Editing a minibinder against a YbjN domain-containing protein

The target is a YbjN domain-containing protein from Pseudomonadota: MVCAAPASAQNVSATRPDSIAAVLKARGLPSELKQGDGNPYIRSAYDDMPFLIALMNCDDAKANCATVQFYFGFNDRKGFSLDKLNEWNAKKRFVRAYRDDDNDPVLVMDVDTDKGGIPQAVFNENLSVWLDQMQQYRRFVTE

The starting design is a minibinder of 64 residues: MKEIKILFVFVKLSSGKPAFVWIEYYVEDGKLYPELEVYSSKLSDEEVAEAKRQGLARLRRRLQ

Backbone model:
């Protein structure tokens, strides 16, 4: 008898960065796990646009992280209109756009993977939403 | 003590081509310690060097 592995065996979780990297690899996207003196993050890119997947809500050893935040932004649009950012937020779902502490416009999307993670297919749908929103945001800020 | 920071630098090259420059950096004792990577497979070596130069110049202006 041959059984396929159950879908839950491939859950994606911030506690297991390799589970996130596997989804990126399956999409043909780069994945580089980085560990500085803070929380870990995954470096990736799509359509020549670099982005981060931050692993957040980690323990003191910078492990066992509970959530994922996708992050993309610009450093050359200081003071980008707050009214335009509000327009974005009023019309777009799933993502948040704001000016960071350096007044640069950024885009983020949080995905909760606590409590054993989420099915790989669900994470992959969130990734698809992110990649599409990131492309739209690039046009929104630069055009 | 050192906090690695990350910046995405979107630049327009003299050729008209866009490039994104990834910068990881920290500042220690008033000195800047950057590492740069260019995200575009379509650039010549000269265009990559230009992108890095522009990215670094923008980082320096940001830190003033």
């Amino acid at each position: 008898m041959v059984c396929a592995a159950p879908a839950s065996a491939q859950n994606v979780s911030a506690t297991r960065p390799d589970s996130i990297a596997a989804v990126l690899k399956a999409r043909g996207l780069p994945s580089e796990l980085k560990q500085g003196d803070g929380n870990p993050y995954i470096r990736s890119a799509y359509d020549d646009m670099p982005f981060l997947i931050a692993l957040m809500n980690c323990d003191d050893a910078k492990a066992n992280c509970a959530t994922v935040q996708f992050y993309f932004g610009f450093n050359d649009r200081k003071g980008f209109s707050l009214d335009k950012l509000n327009e974005w937020n009023a019309k777009k779902r799933f993502v948040r756009a704001y000016r960071d502490d350096d007044n640069d416009p950024v885009l983020v999307m949080d995905v909760d993977t606590d409590k054993g993670g989420i099915p790989q297919a669900v994470f992959n749908e969130n990734l698809s939403v992110w990649l599409d929103q990131m492309q739209q945001y690039r046009r929104f800020v630069t055009e | 003590m050192k906090e690695i920071k990350i910046l995405f630098v979107f630049v327009k090259l003299s050729s008209g081509k866009p490039a994104f420059v990834w910068i990881e950096y920290y500042v220690e004792d008033g000195k800047l310690y950057p590492e740069l990577e260019v995200y575009s497979s379509k650039l010549s070596d000269e265009e990559v060097a230009e992108a890095k130069r522009q990215g670094l110049a923008r980082l320096r202006r940001r830190l003033q």

The site spans several target strands and their neighbouring loops. It offers nonpolar side chains such as Pro50, Leu52, Phe72 and Phe74, the basic Lys34 and Arg43, and loop aspartates at 37, 48, 76 and 102. All structures and binding effects described here are computed, not measured.

The first step, E24M, is predicted to bind more weakly than the start. It exchanges a carboxylate on the binder's second strand for a flexible nonpolar chain. Neither design can be placed reliably on the target, so contacts offer no explanation. The start remains the current lead.

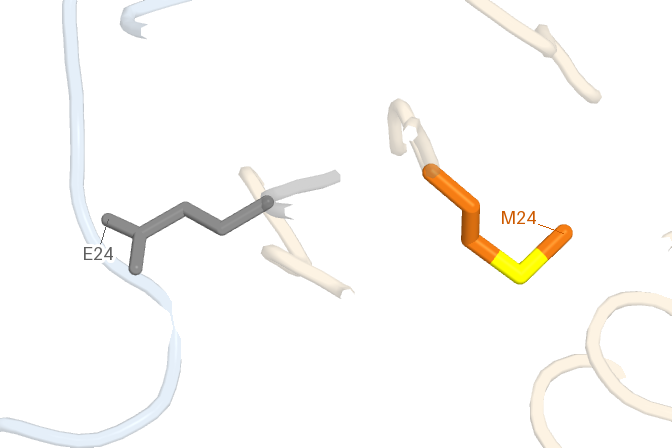
Close-up of E24M, with the old binder laid onto the new pose, the old side chain gray and the new one orange; target residues, blue in close-ups, are too distant to appear. Each close-up shows one of several predicted models, with close polar atoms joined by dashes; the discussion ignores those that don't recur across predictions.

With F10Y, on the first strand, the design is predicted to bind far more tightly and becomes the current lead. The edit adds only a hydroxyl, yet the binder now takes a well-defined position, with its Tyr10 against target Phe74 and Thr142. A ring with a polar tip may suit this mixed surface, though there are no trustworthy earlier contacts for comparison.

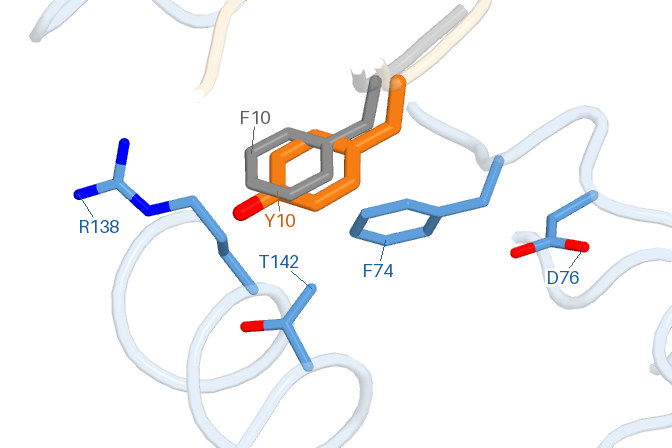
F10Y is shown with target Phe74, Asp76, Arg138 and Thr142.

The loop edit K42H leaves predicted binding about the same and is not kept. Neither lysine nor histidine engages the target steadily, and a new hydrogen bond from binder Ser41 to target Asp48 brings no evident benefit.

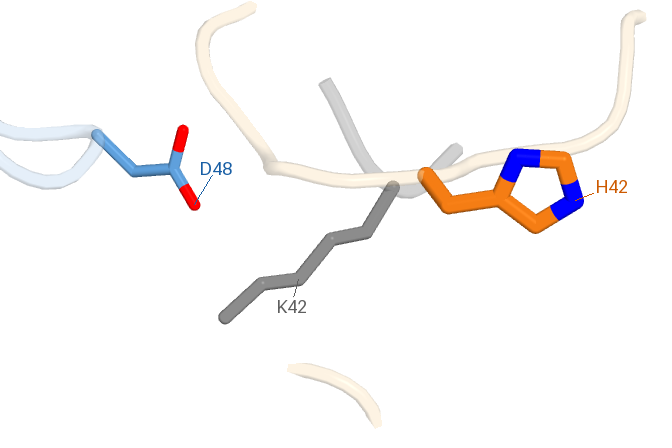
K42H is shown near target Asp48.

R62D, in the binder's helix, is predicted to bind more weakly and is dropped. Binder Arg62 forms salt bridges with target Asp102 and Asp104, whereas aspartate holds no lasting contact. Binder Arg58 also gains a hydrogen bond to the backbone of target Asn75 but comes close to the like charge of target Lys78. The cost could reflect the missing bridges or an acid placed beside other acids.

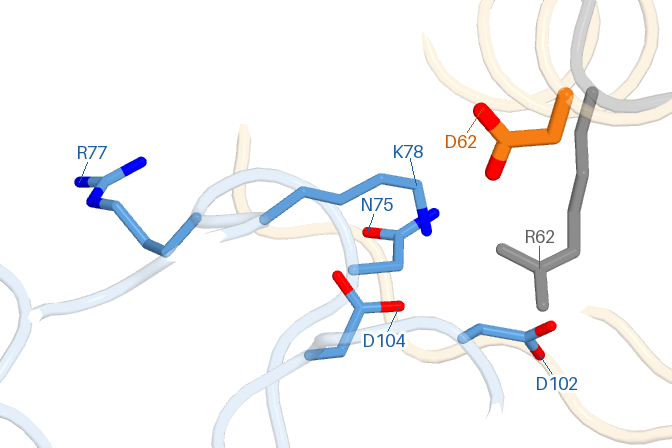
R62D is shown with target Asn75, Lys78, Asp102 and Asp104.

Next comes Y10W, which is expected to bind more weakly, so tyrosine stays. Where tyrosine rests against target Phe74 and Thr142, tryptophan only grazes Phe74, Asp76 and Arg77. Binder Phe8 also loses a backbone hydrogen bond to target Asn75, suggesting that the larger ring fits poorly and disturbs its strand.

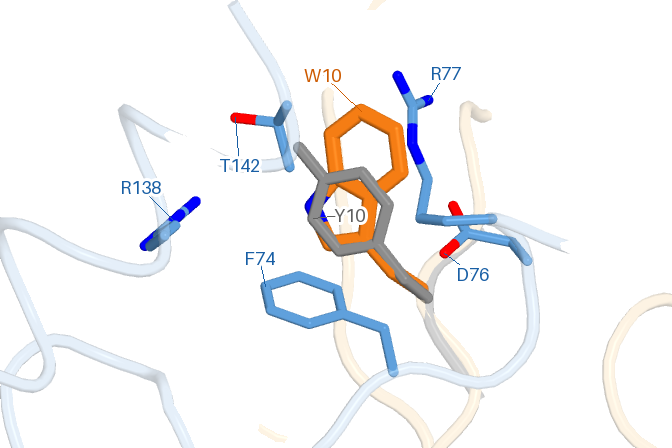
Y10W is shown among target Phe74, Asp76, Arg77 and Thr142.

W22L, on the second strand, is predicted to bind more tightly and is carried forward. Leucine retains tryptophan's contacts with target Arg43 and Pro50 but gives up Leu52. Meanwhile binder Phe8 gains packing against target Phe72 and Gly73, and binder Tyr39 trades target Asp48 for Pro30. The smaller side chain may let its neighbours settle more closely onto the surface.

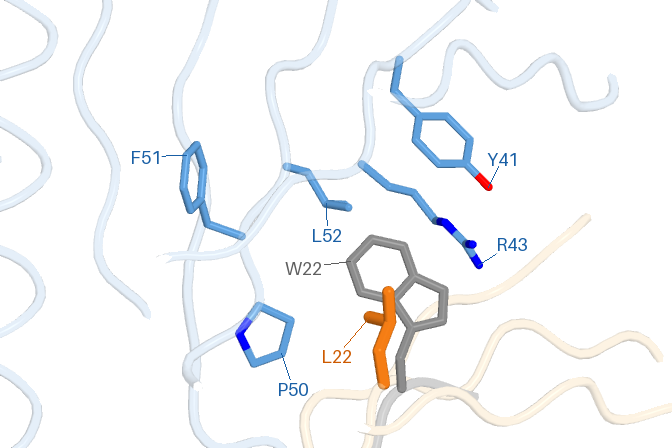
W22L is shown with target Arg43, Pro50 and Leu52.

After I6V, on the first strand, the design is again predicted to bind more tightly and becomes the current lead. Valine is one carbon smaller than isoleucine, and both meet target Tyr41 and Leu52, so local contacts do not explain the gain. Farther away, binder Tyr39 returns from target Pro30 to Asp48, which also gains a hydrogen bond from binder Ser41.

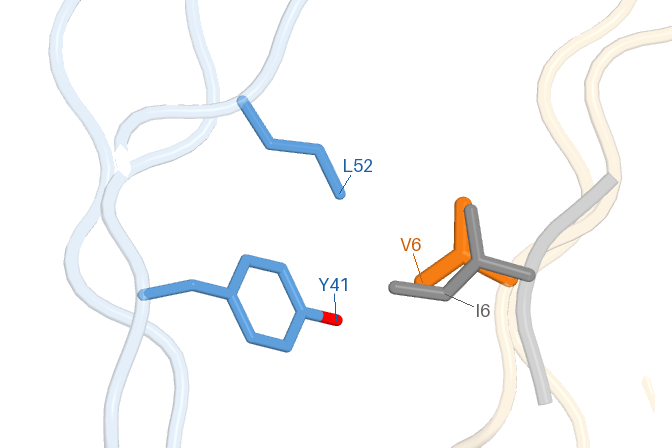
I6V is shown beside target Tyr41 and Leu52.

F20L, on the second strand, is predicted to bind more weakly and is set aside. Both side chains touch target Met49, Pro50, Phe72 and Phe74, but a broad, flat ring probably covers this hydrophobic patch better. New polar contacts elsewhere, including a salt bridge from binder Glu35 to target Lys34, do not make up the difference.

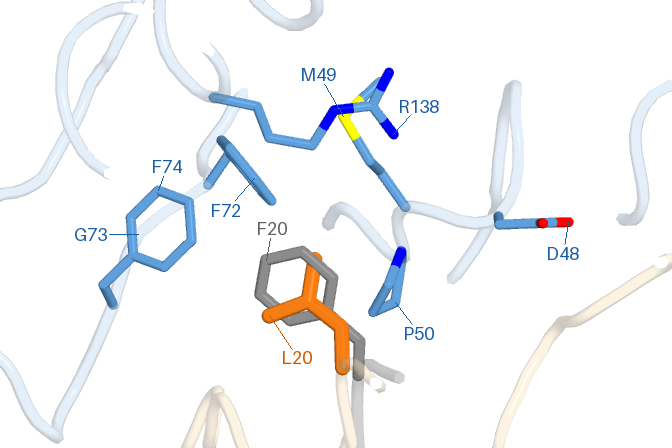
F20L is shown with target Met49, Pro50, Phe72 and Phe74.

The next step, F8M, has little effect on predicted binding, and the current lead keeps phenylalanine. From the first strand, methionine reaches the same target residues: Pro50, Phe51, Leu52, Tyr71, Phe72 and Gly73. Main-chain pairing with target Asn75 survives too. This position seems to accept a sizeable hydrophobic group with or without a ring.

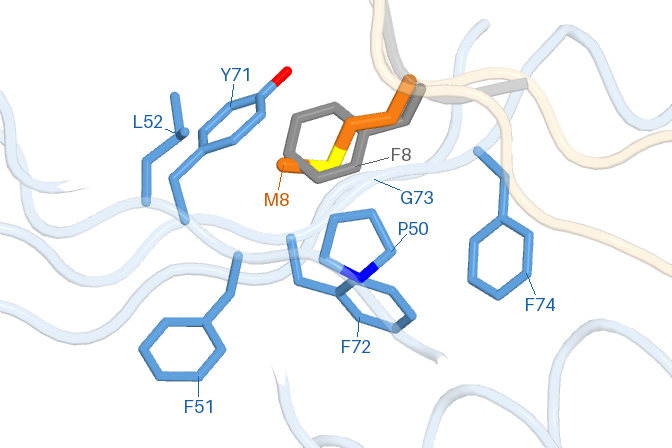
F8M is shown with target Pro50, Phe51, Leu52, Tyr71, Phe72 and Gly73.

R62K is predicted to bind about as tightly as the current lead and is not adopted. Lysine preserves the salt bridge to target Asp102 but lacks arginine's bridge to Asp104 and its hydrogen bond to the Asn75 backbone. Those links may add little, or gains elsewhere, such as binder Ile4 meeting target Tyr41, may offset their loss.

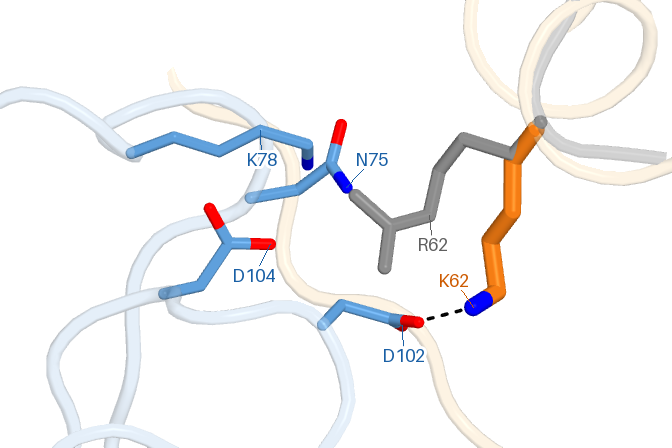
R62K is shown near target Asn75, Asp102 and Asp104.

With Y10K, the design is predicted to bind far more weakly, and the edit is discarded. Lysine still reaches target Thr142 but loses Phe74. Binder Val6 and Tyr39 also part from target Tyr41 and Asp48, respectively. A flexible, charged chain appears to be a poor substitute for a ring here, even with target Asp76 nearby.

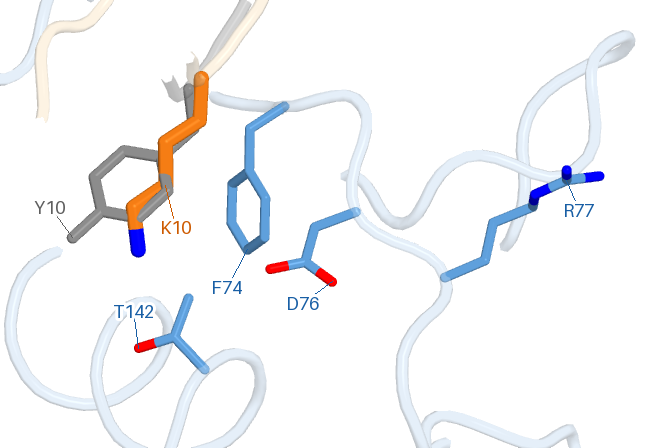
Y10K is shown with target Phe74, Asp76, Arg77 and Thr142.

Y10A is also expected to bind more weakly and is not kept. Alanine maintains contact with target Phe74 but falls short of Thr142. Its penalty is milder than lysine's, which suggests that leaving this space underfilled costs less than putting a positive charge into it.

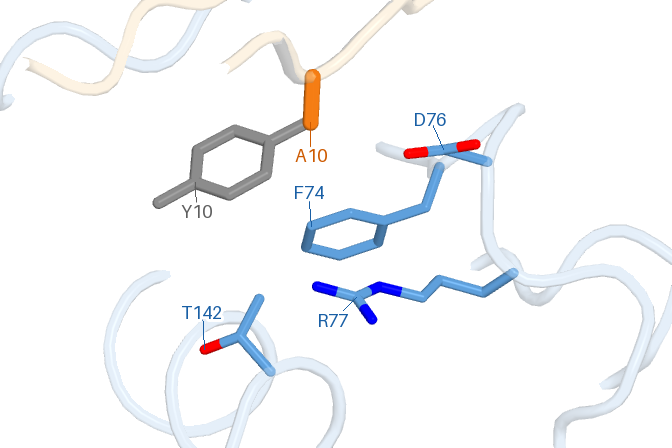
Y10A is shown beside target Phe74, Asp76, Arg77 and Thr142.

Y10F restores the starting residue and leaves predicted binding essentially unchanged, so the current lead retains Tyr10. Phenylalanine covers target Phe74 and Thr142 as tyrosine does, and also touches Arg138. The hydroxyl therefore looks dispensable here, despite the large effect of F10Y earlier. Perhaps a binder carrying Leu22 and Val6 depends on it less, although the contacts do not establish why.

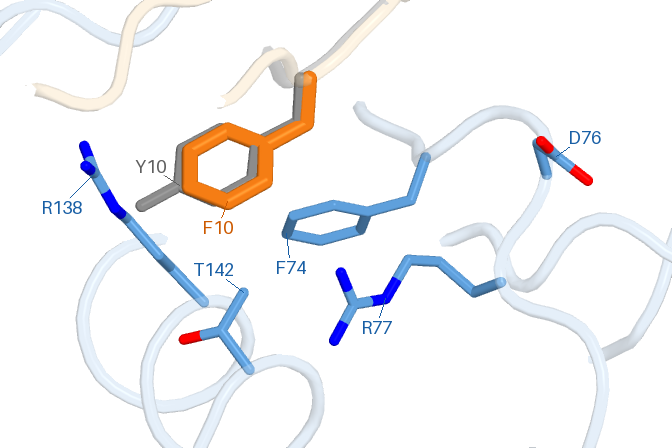
Y10F is shown with target Phe74, Arg138 and Thr142.

E24W is predicted to bind far more weakly and is rejected. In the current lead, Glu24 forms salt bridges with target Lys34 and Arg43 and a hydrogen bond with target Tyr41. With tryptophan, the binder no longer has a reliable placement. Together with E24M, this suggests that the basic patch favors a negative partner over a nonpolar one.

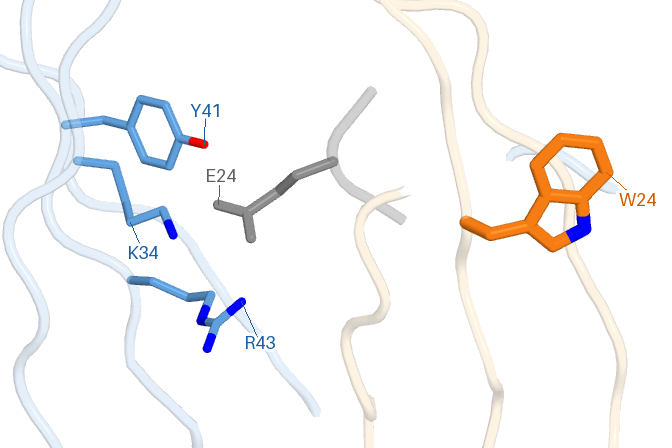
E24W is shown with target Lys34, Tyr41 and Arg43, the variant laid onto the earlier design's pose.

The paired loop edits M1G/S40G give a design that is predicted to bind more tightly, and both enter the current lead. Binder Met1 lies against target Gly36, whereas Gly1 makes a backbone hydrogen bond to target Asp37. Binder position 40 only brushes target Asp48, before and after. Binder Lys2 gains main-chain pairing with target Asp37, while binder Ile4 and Glu35 engage target Tyr41 and Lys34, respectively. The salt bridge from binder Glu37 to target Arg43 disappears, as does the side-chain hydrogen bond from binder Ser41 to target Asp48. Glycine's freedom may help the loops adjust, but neither edit can be credited alone.

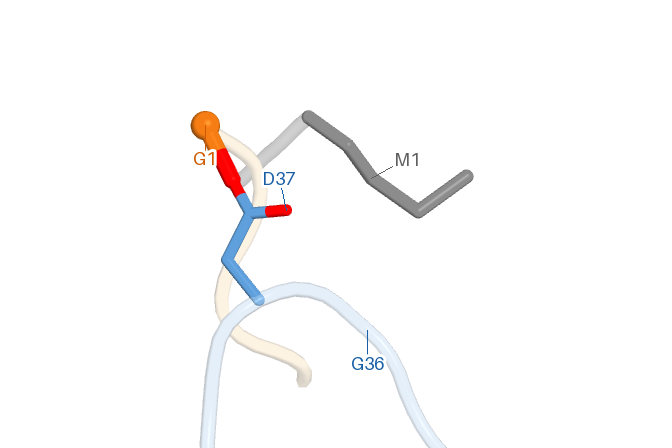
M1G is shown beside target Gly36 and Asp37.

Tried on this new background, Y10A is again predicted to bind more weakly, and tyrosine stays. Alanine touches target Phe74 but loses Thr142 and the backbone hydrogen bond that binder Tyr10 now makes to target Asp76. Binder Gly1 also releases target Asp37. The glycines apparently do not remove the need for a ring here.

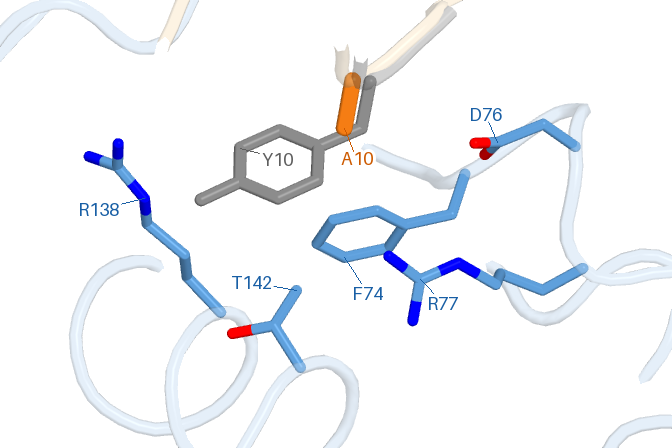
Y10A is shown among target Phe74, Asp76, Arg138 and Thr142.

R62V makes no appreciable difference to predicted binding and is not carried forward. Valine has no persistent contact with the target, giving up arginine's links to Asn75, Asp102 and Asp104. Since a neutral residue is tolerated, the earlier aspartate penalty more likely reflects charge repulsion than missing salt bridges.

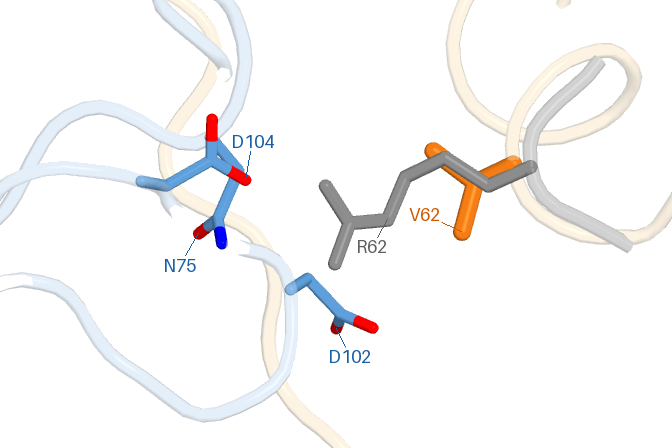
R62V is shown near target Asn75, Asp102 and Asp104.

The best design overall carries M1G/I6V/F10Y/W22L/S40G, has a confidently modelled interface and is predicted to bind far more tightly than the start: GKEIKVLFVYVKLSSGKPAFVLIEYYVEDGKLYPELEVYGSKLSDEEVAEAKRQGLARLRRRLQ

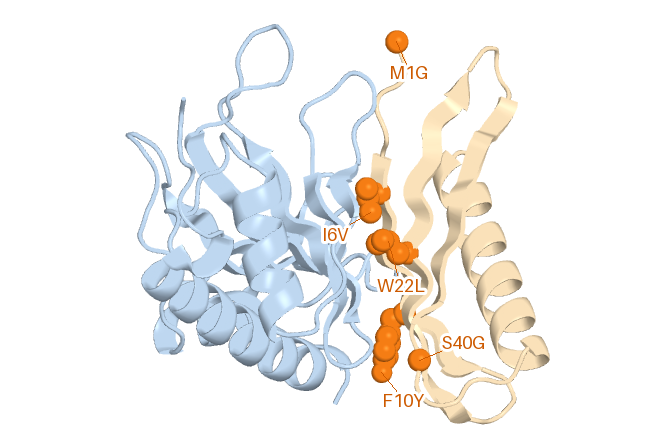
The whole final complex is shown with the target pale blue, the binder pale orange and the side chains that differ from the start as orange spheres.

Against this target, the predictions favor a binder whose strands present well-sized hydrophobic groups. Binder position 8 takes phenylalanine or methionine over the target surface around Leu52 and Phe72, with its backbone paired to target Asn75. Position 20 prefers phenylalanine to leucine against target Met49, Pro50, Phe72 and Phe74. Position 10 calls for a single aromatic ring beside target Phe74 and Thr142, with tyrosine the safer choice and tryptophan, alanine and especially lysine to be avoided. Less bulk is favored at binder positions 6 and 22, where valine and leucine serve well.

Around that core, the predictions favor glutamate at binder position 24, facing target Lys34, Tyr41 and Arg43, and disfavor large nonpolar replacements. Binder position 62 accepts arginine, lysine or valine, but negative charge is best kept away from target Asp102 and Asp104. In the binder's loops, glycines at positions 1 and 40 are favored as a pair.